User: What surface does this 73-residue minibinder cover? Its target is 2-amino-4-hydroxy-6-hydroxymethyldihydropteridine pyrophosphokinase from unclassified Acidobacteriota.

Target sequence: MGLALGANRPDALVQIALVLRRLAAALGPLRVAPLYRSAPLPPATGADFLNTVVLAESDLAPEAVLALAKRLEALAGRRPAPRGADRPLDIDLLFHSAARRDDPELTLPHPGLRRRRFVLAPLADLAPDLPLPPDGATPRVLLAALPPGQQAERWPPPGEEPAAR

Starting binder: MTSKEFLKIAYKLVKDYIENKLSDDEFIEKAEKVAKKYDPNIRERIIKFVKGWLKLSDEEKREVIEGLRELIR

Co-folded model of the target and the binder:
């Protein structure tokens, strides 16, 4: 299965580290992509998201994984916040083997899986040739097919050395 | 720098706080000196991590350390 993690608070690393520890405790060993930064609001500094993707193998049903994700989000968000405030943590179930769900509460594969650079870029770093539901397209192919304009880059940015392709 | 290298900086800072029994002020000062070596975006994330971690319960502080250690591996 694949899960996307995102946090846009200034202390996002704290939230990501907590959640990764708690996901590993519930799901077993994780494969974790490099951190990415995305900036959905271009003029604001310090409003950046930290993003990553994790792969896990577990016998939990998709609905049980969603319930776990919702519990972890709720724990991170138990702070009082103004309406429309930043979401401290998002956990999205991207896919769960070949499972399909079409419910309002659970759509699998996740609608953003094939559309979001902040999902596909870290997934391509981790597993570039992994066949994704429903059609077996890979993160490498899907990432290359994305239209331009989405901001998502490795965090910290690569240095002077050439990036692997 | 890679994500793992960044995580190692954060890990070393929190381990130093615990092992050397730093005061909160000494810890923040040390974190600021380390962060000065990096560009403003990395610097900001180091400082925000340290300050956010200090506000956690003792149990949550340990969970973050465990998560960082395993992620660095």
């Amino acid at each position: 299965m694949g899960l996307a993690l995102g946090a846009n608070r200034p202390d996002a690393l704290v939230q990501i580290a907590l959640v990764l520890r708690r996901l590993a405790a519930a799901l077993g060993p994780l494969r974790v992509a490099p951190l990415y930064r995305s900036a959905p609001l271009p003029p604001a500094t310090g409003a950046d998201f930290l993003n990553t993707v994790v792969l896990a193998e577990s016998d939990l049903a998709p609905e049980a994984v969603l319930a776990l994700a919702k519990r972890l989000e709720a724990l991170a968000g138990r702070r009082p916040a103004p309406r429309g405030a930043d979401r401290p943590l998002d956990i999205d179930l991207l896919f769960h083997s070949a499972a399909r769900r079409d419910d309002p509460e659970l759509t699998l594969p996740h609608p953003g899986l094939r559309r979001r650079r902040f999902v596909l870029a870290p997934l391509a770093d981790l597993a570039p040739d992994l066949p994704l539901p429903p059609d077996g397209a890979t993160p490498r192919v899907l990432l290359a097919a994305l239209p331009p304009g989405q901001q998502a880059e490795r965090w910290p940015p690569p240095g002077e050395e050439p990036a692997a392709r | 720098m890679t994500s793992k290298e960044f995580l190692k900086i954060a890990y070393k800072l929190v381990k130093d706080y615990i092992e050397n029994k730093l005061s909160d002020d000494e810890f923040i000062e040390k974190a600021e000196k380390v962060a000065k070596k990096y560009d403003p975006n990395i610097r900001e994330r180091i400082i925000k991590f340290v300050k956010g971690w200090l506000k956690l319960s003792d149990e949550e502080k340990r969970e973050v350390i465990e998560g960082l250690r395993e992620l660095i591996r």

Advisor: It covers a target helix bearing Leu13, Val14, Ala17, Leu18, Arg21 and Arg22, and reaches across to Trp155 and Pro156 in a loop near the target's C-terminus. All structures and binding effects here are model predictions, so experiments could show something different. Each trial mutates the binder and is compared with the baseline, the best design so far.

User: The first trial is F6W/V64L. Phe6 rests against target Leu13 and Pro156, and Val64 against target Leu18. What happens?

Advisor: Predicted affinity decreases sharply, and no reliable binding arrangement emerges. Both side chains grow, so crowding at either site is plausible.

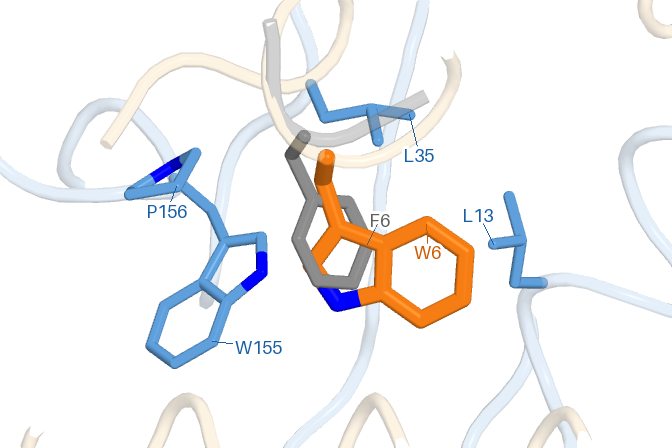
F6W overlaid on the earlier pose near target Leu13, Trp155 and Pro156, with the old side chain gray, the new one orange and target residues blue. In every panel, a dashed line is a polar contact in that particular model; the discussion ignores those that don't recur across predictions.

User: What about F6L/I42T? Ile42, like Phe6, touches target Pro156.

Advisor: Predicted affinity is essentially unchanged, so the baseline stays. Leu6 meets target Trp155 and Pro156, Thr42 only grazes them, and binder Ser3 loses its hydrogen bond to the Trp155 backbone. The mutations could be individually neutral or could cancel out.

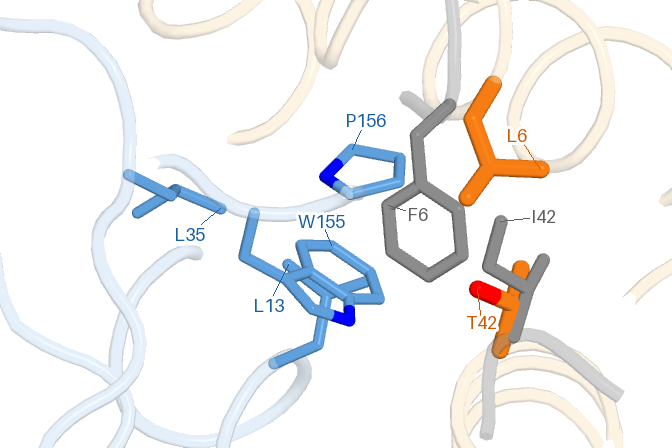
F6L/I42T beside target Leu13, Trp155 and Pro156.

User: In S3Y/E60D, Ser3 starts with that backbone bond, and Glu60 brushes target Leu18 and Arg22. How does it fare?

Advisor: It scores far below the baseline. Tyr3 lies against target Pro34, Leu35 and Pro156, and Asp60 forms a salt bridge with target Arg22. However, binder Arg45 leaves target Leu50 and sits near target Arg37, where like-charge repulsion may contribute to the loss.

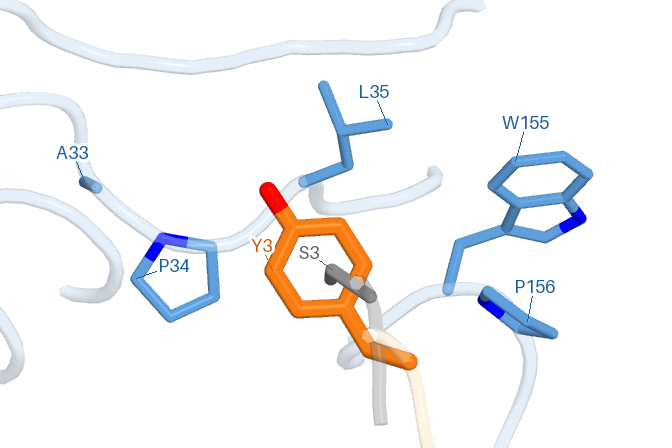
S3Y near target Pro34, Leu35, Trp155 and Pro156.

User: And A10G/I42M, where Ala10 lightly touches target Leu13 and Ile42 meets target Pro156?

Advisor: There is a large decrease in predicted affinity. Met42 keeps its contact, but Gly10 has no lasting one, and binder Met1 and Arg45 lose target Pro156 and Leu50, respectively. Glycine may also loosen the binder's first helix.

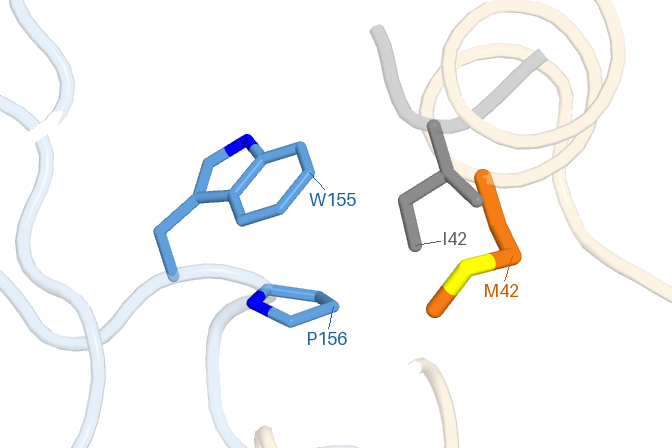
I42M beside target Trp155 and Pro156.

User: What does F6L/N41E do? Phe6 contacts target Leu13 and Pro156, while Asn41 skims target Trp155.

Advisor: Predicted affinity increases, and this becomes the baseline. Leu6 sits against target Trp155 and Pro156. Glu41 forms a salt bridge with target Arg37, though it also approaches the like-charged target Asp48, and binder Arg45 gains a hydrogen bond to the target's Arg9 backbone. The new charge pair is a plausible cause, but neither mutation is tested alone.

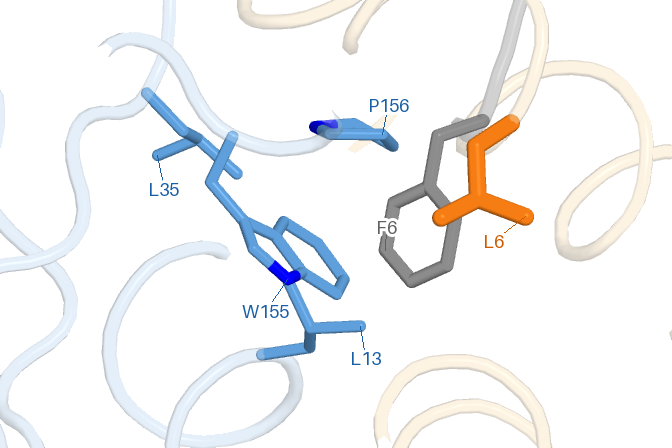
F6L near target Leu13, Trp155 and Pro156.

User: Next is V64Y/E70L. Val64 touches target Leu18, and Glu70 is just within reach of target Ala24, Leu30 and Val32.

Advisor: The variant scores far below the baseline, with no dependable placement on the target. Tyrosine may be too bulky between the two helices, although Leu70 could share the blame.

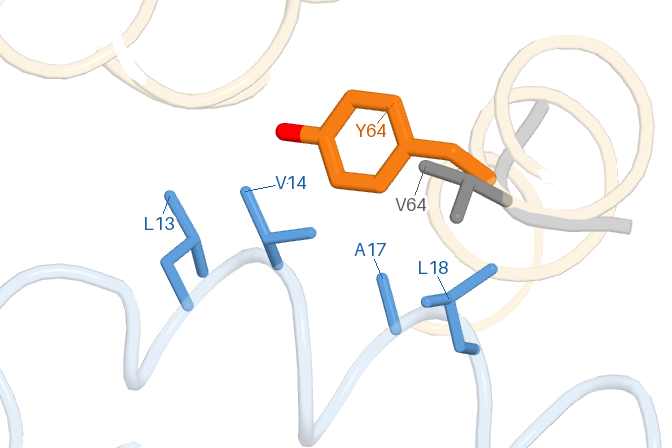
V64Y near target Val14, Ala17 and Leu18.

User: How about Y38F/I42T? Tyr38 rests on target Pro162, and Ile42 now contacts target Trp155 and Pro156.

Advisor: Predicted affinity decreases. Phe38 makes no persistent contact, while Thr42 hydrogen-bonds to target Trp155 but loses Pro156. Binder Arg45 also gives up its bond to target Arg9. Reduced nonpolar coverage of the target loop may be the cost.

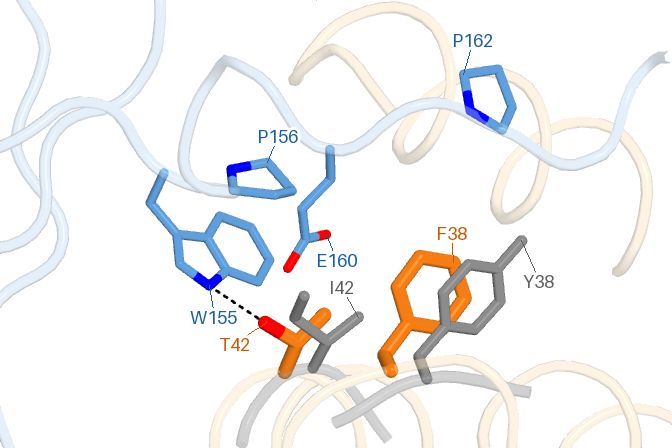
Y38F/I42T near target Trp155, Pro156 and Pro162.

User: I42K/L71Y changes the same Ile42, plus Leu71, which lies against target Ile16, Ala17 and Leu20. What is the result?

Advisor: It scores far below the baseline, and its position on the target is uncertain. One mutation puts a charge on a nonpolar patch and the other adds a large ring, so either might disrupt the fit.

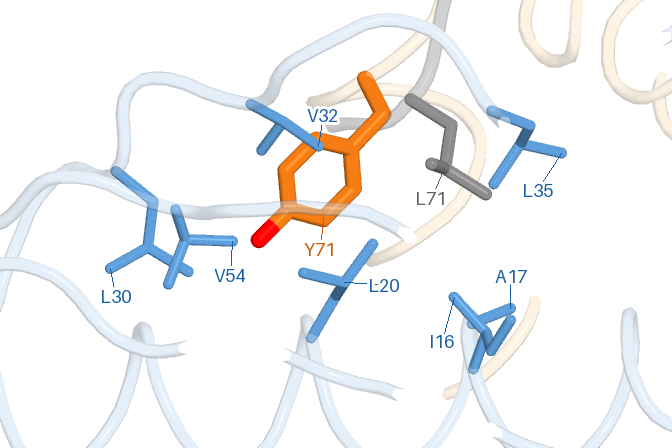
L71Y overlaid on the earlier pose near target Ile16, Ala17 and Leu20.

User: What of E41Y/V64M? Glu41 pairs with target Arg37, and Val64 meets target Leu18.

Advisor: Predicted affinity decreases steeply, without a trustworthy model of the complex. Tyrosine cannot make the salt bridge, and methionine is another enlargement at position 64. Both are plausible causes.

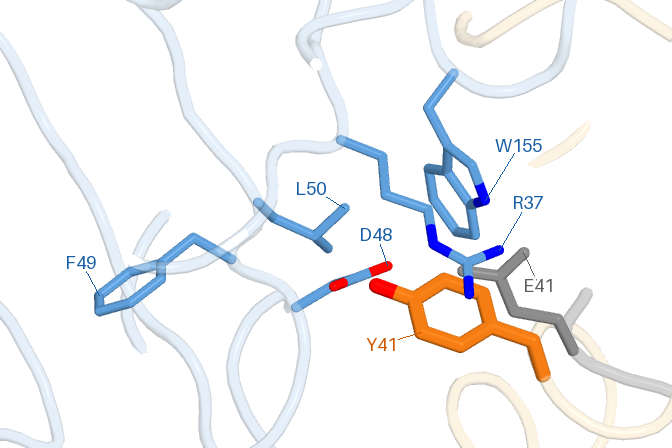
E41Y near target Arg37, Asp48 and Trp155.

User: In M1F/E60Q, Met1 starts against target Pro156, with a backbone hydrogen bond to target Glu160. Glu60 now has a salt bridge to target Arg22. How does it compare?

Advisor: It scores below the baseline. Phe1 shifts to target Gly159, Glu160 and Glu161 without the backbone bond, and neutral Gln60 only skims target Leu18 and Arg22. Losing either polar link could explain the decline.

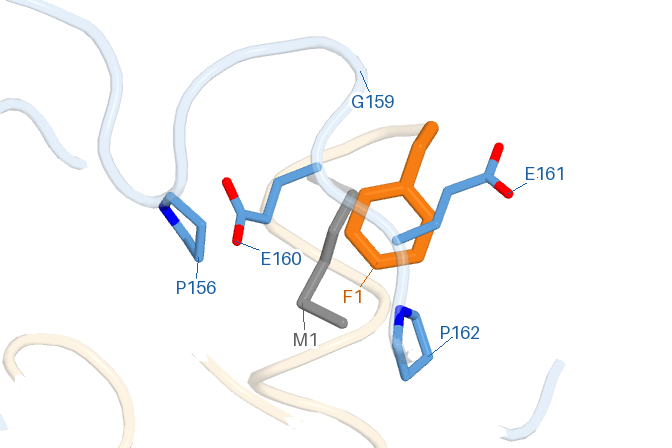
M1F near target Pro156, Gly159, Glu160 and Glu161.

User: And G67Y/E70L? Gly67 has slight contact with target Ala17, Leu20 and Arg21, as Glu70 does with target Ala24, Leu30 and Val32.

Advisor: The decrease in predicted affinity is large. Tyr67 presses against glycine's former neighbors, and Leu70 finds no stable partner. Binder Glu66 loses target Arg21 and binder Leu68 loses target Ala17, suggesting that the ring displaces the binder's fourth helix.

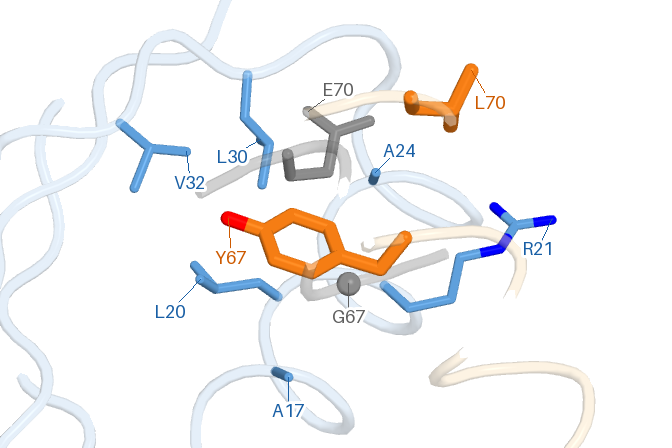
G67Y/E70L near target Ala17, Leu20, Arg21 and Ala24.

User: K48W/G67D changes Gly67 again, along with Lys48, which touches target Pro10 and Asp11. What follows?

Advisor: It scores far below the baseline, and the binder docks differently. Trp48 now meets target Leu13, Leu50 and Trp155, while Asp67 touches target Leu18 and pairs with target Arg78. The original arrangement may lack room for one or both side chains.

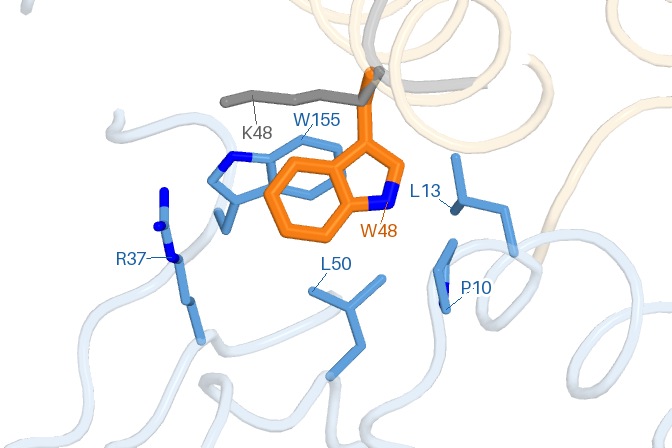
K48W, with the old binder overlaid on the new pose, near target Pro10, Leu13, Leu50 and Trp155.

User: What happens with V64A/E66D? Val64 contacts target Leu18, and Glu66 lies along target Arg21.

Advisor: Predicted affinity decreases greatly. Both shorter residues keep their partners, but binder Glu63 loses close contact with target Leu18 and Arg22, and binder Leu71 with target Ala17. Since larger residues also fare badly, position 64 may need valine's particular shape, though every test includes a second mutation.

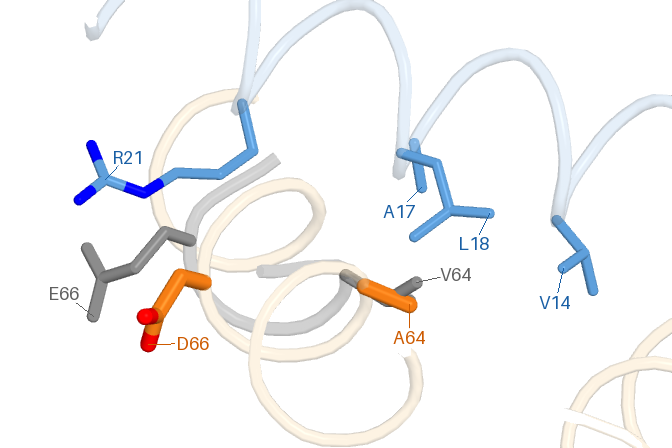
V64A/E66D beside target Leu18 and Arg21.

User: How does E44Y/L56D do? Glu44 grazes target Pro10, and Leu56 rests against target Val14.

Advisor: This pair scores far below the baseline. Tyr44 settles against target Pro10, but Asp56 hardly reaches target Val14, and the binder's fourth helix loses some contact with target Ala17 and Arg22. A carboxylate is probably a poor substitute for leucine beside that valine.

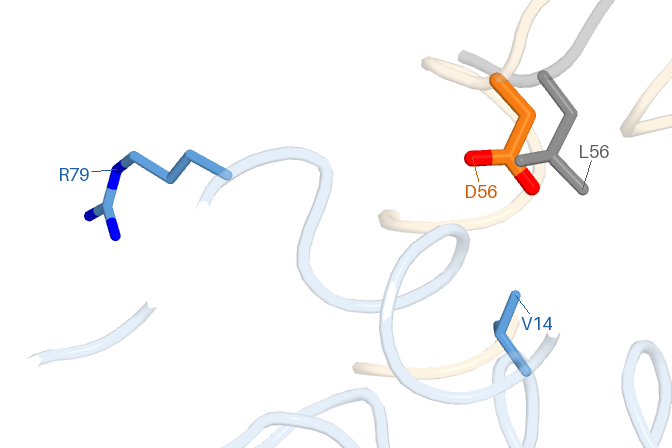
L56D near target Val14 and Arg79.

User: Then E63D/L68E. Glu63 touches target Leu18, Arg21 and Arg22, forming a salt bridge with the last. Leu68 meets target Ala17.

Advisor: Predicted affinity decreases substantially. Asp63 keeps the salt bridge and target Leu18 but loses Arg21, and Glu68 holds no consistent contact. Charge at a hydrophobic position may disturb the interface or the binder's own core.

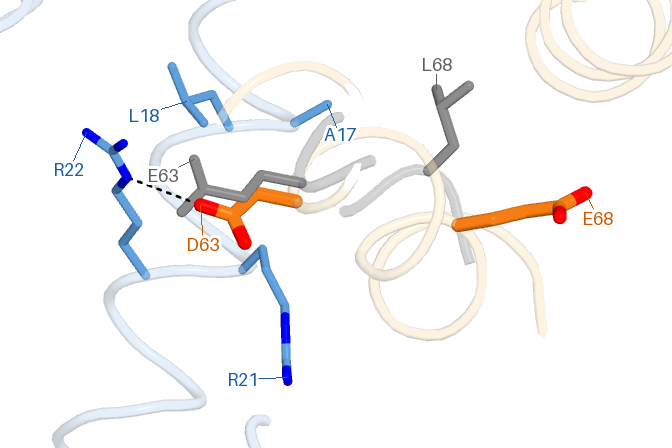
E63D/L68E near target Ala17, Leu18, Arg21 and Arg22.

User: What about L7F/Y38F? Leu7 touches target Leu13, and Tyr38 touches target Pro162.

Advisor: It scores above the baseline and replaces it. Phe7 spans target Leu13 and Leu35, Phe38 keeps target Pro162, and binder Glu41 gains a hydrogen bond to target Trp155. Wider hydrophobic coverage by Phe7 is a likely contributor. Y38F also appears in a losing pair, so its own effect is unresolved.

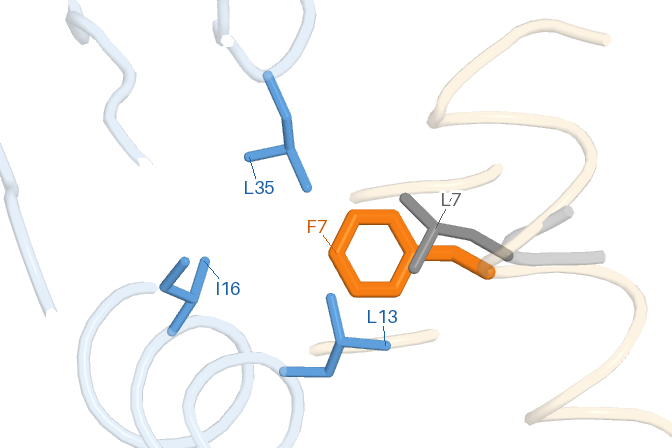
L7F beside target Leu13, Ile16 and Leu35.

User: And K48D/G52A, where Lys48 contacts target Pro10 and Gly52 brushes target Val14?

Advisor: Predicted affinity stays about level, and the baseline is kept. Asp48 still touches target Pro10, and Ala52 meets target Asp11 and Val14, while binder Arg45 loses a hydrogen bond to the target's Pro10 backbone. Small gains and losses may balance.

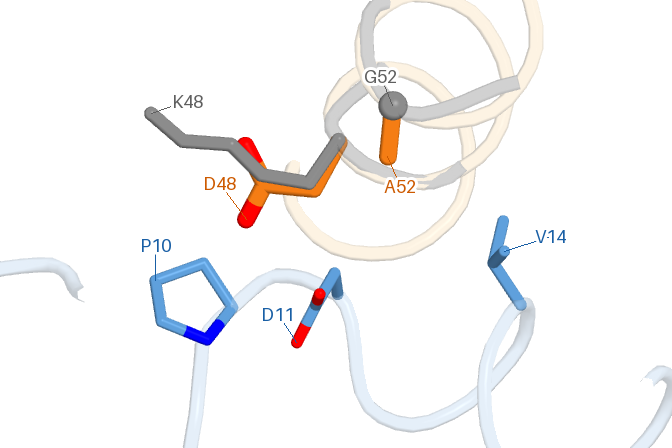
K48D/G52A near target Pro10, Asp11 and Val14.

User: Which design is best overall?

Advisor: The one carrying F6L/L7F/Y38F/N41E. It scores far above the start, and its interface is predicted with confidence.

Final binder: MTSKELFKIAYKLVKDYIENKLSDDEFIEKAEKVAKKFDPEIRERIIKFVKGWLKLSDEEKREVIEGLRELIR

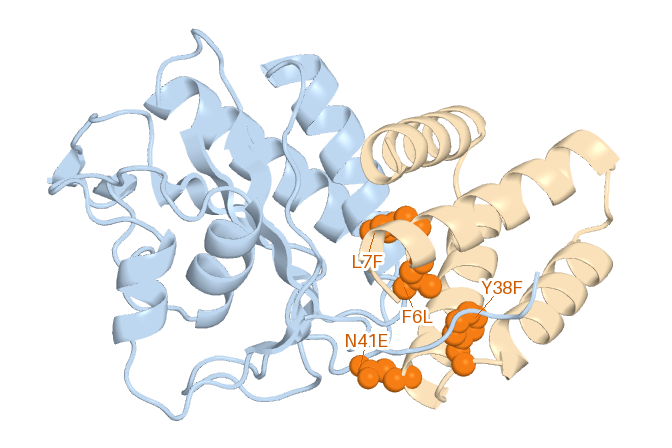
The final complex, with the target pale blue, the binder pale orange and side chains that differ from the start as orange spheres.

User: What does this target want from a binder?

Advisor: The predictions favor hydrophobic coverage bordered by charge pairs, though paired mutations make each position's role an inference. Binder Leu6, Phe7 and Phe49 cover target Leu13, with Phe7 extending to target Leu35. Binder Met1, Leu6, Phe38 and Ile42 give nonpolar cover to the target loop from Trp155 to Pro162. Along the target helix, the preference is for a compact valine at binder position 64, glycine at 67, and leucines at 56, 68 and 71.

At the edges, the favored design has binder Glu41 facing target Arg37, and binder Glu60 and Glu63 facing target Arg22. Binder Arg45 hydrogen-bonds to the target backbone at Arg9 and Pro10.

The predictions argue against resizing binder positions 64 and 67, putting charges at 42, 56 or 68, and removing those salt bridges. Added bulk appears useful at position 7, but elsewhere large rings often make new contacts while predicted affinity decreases.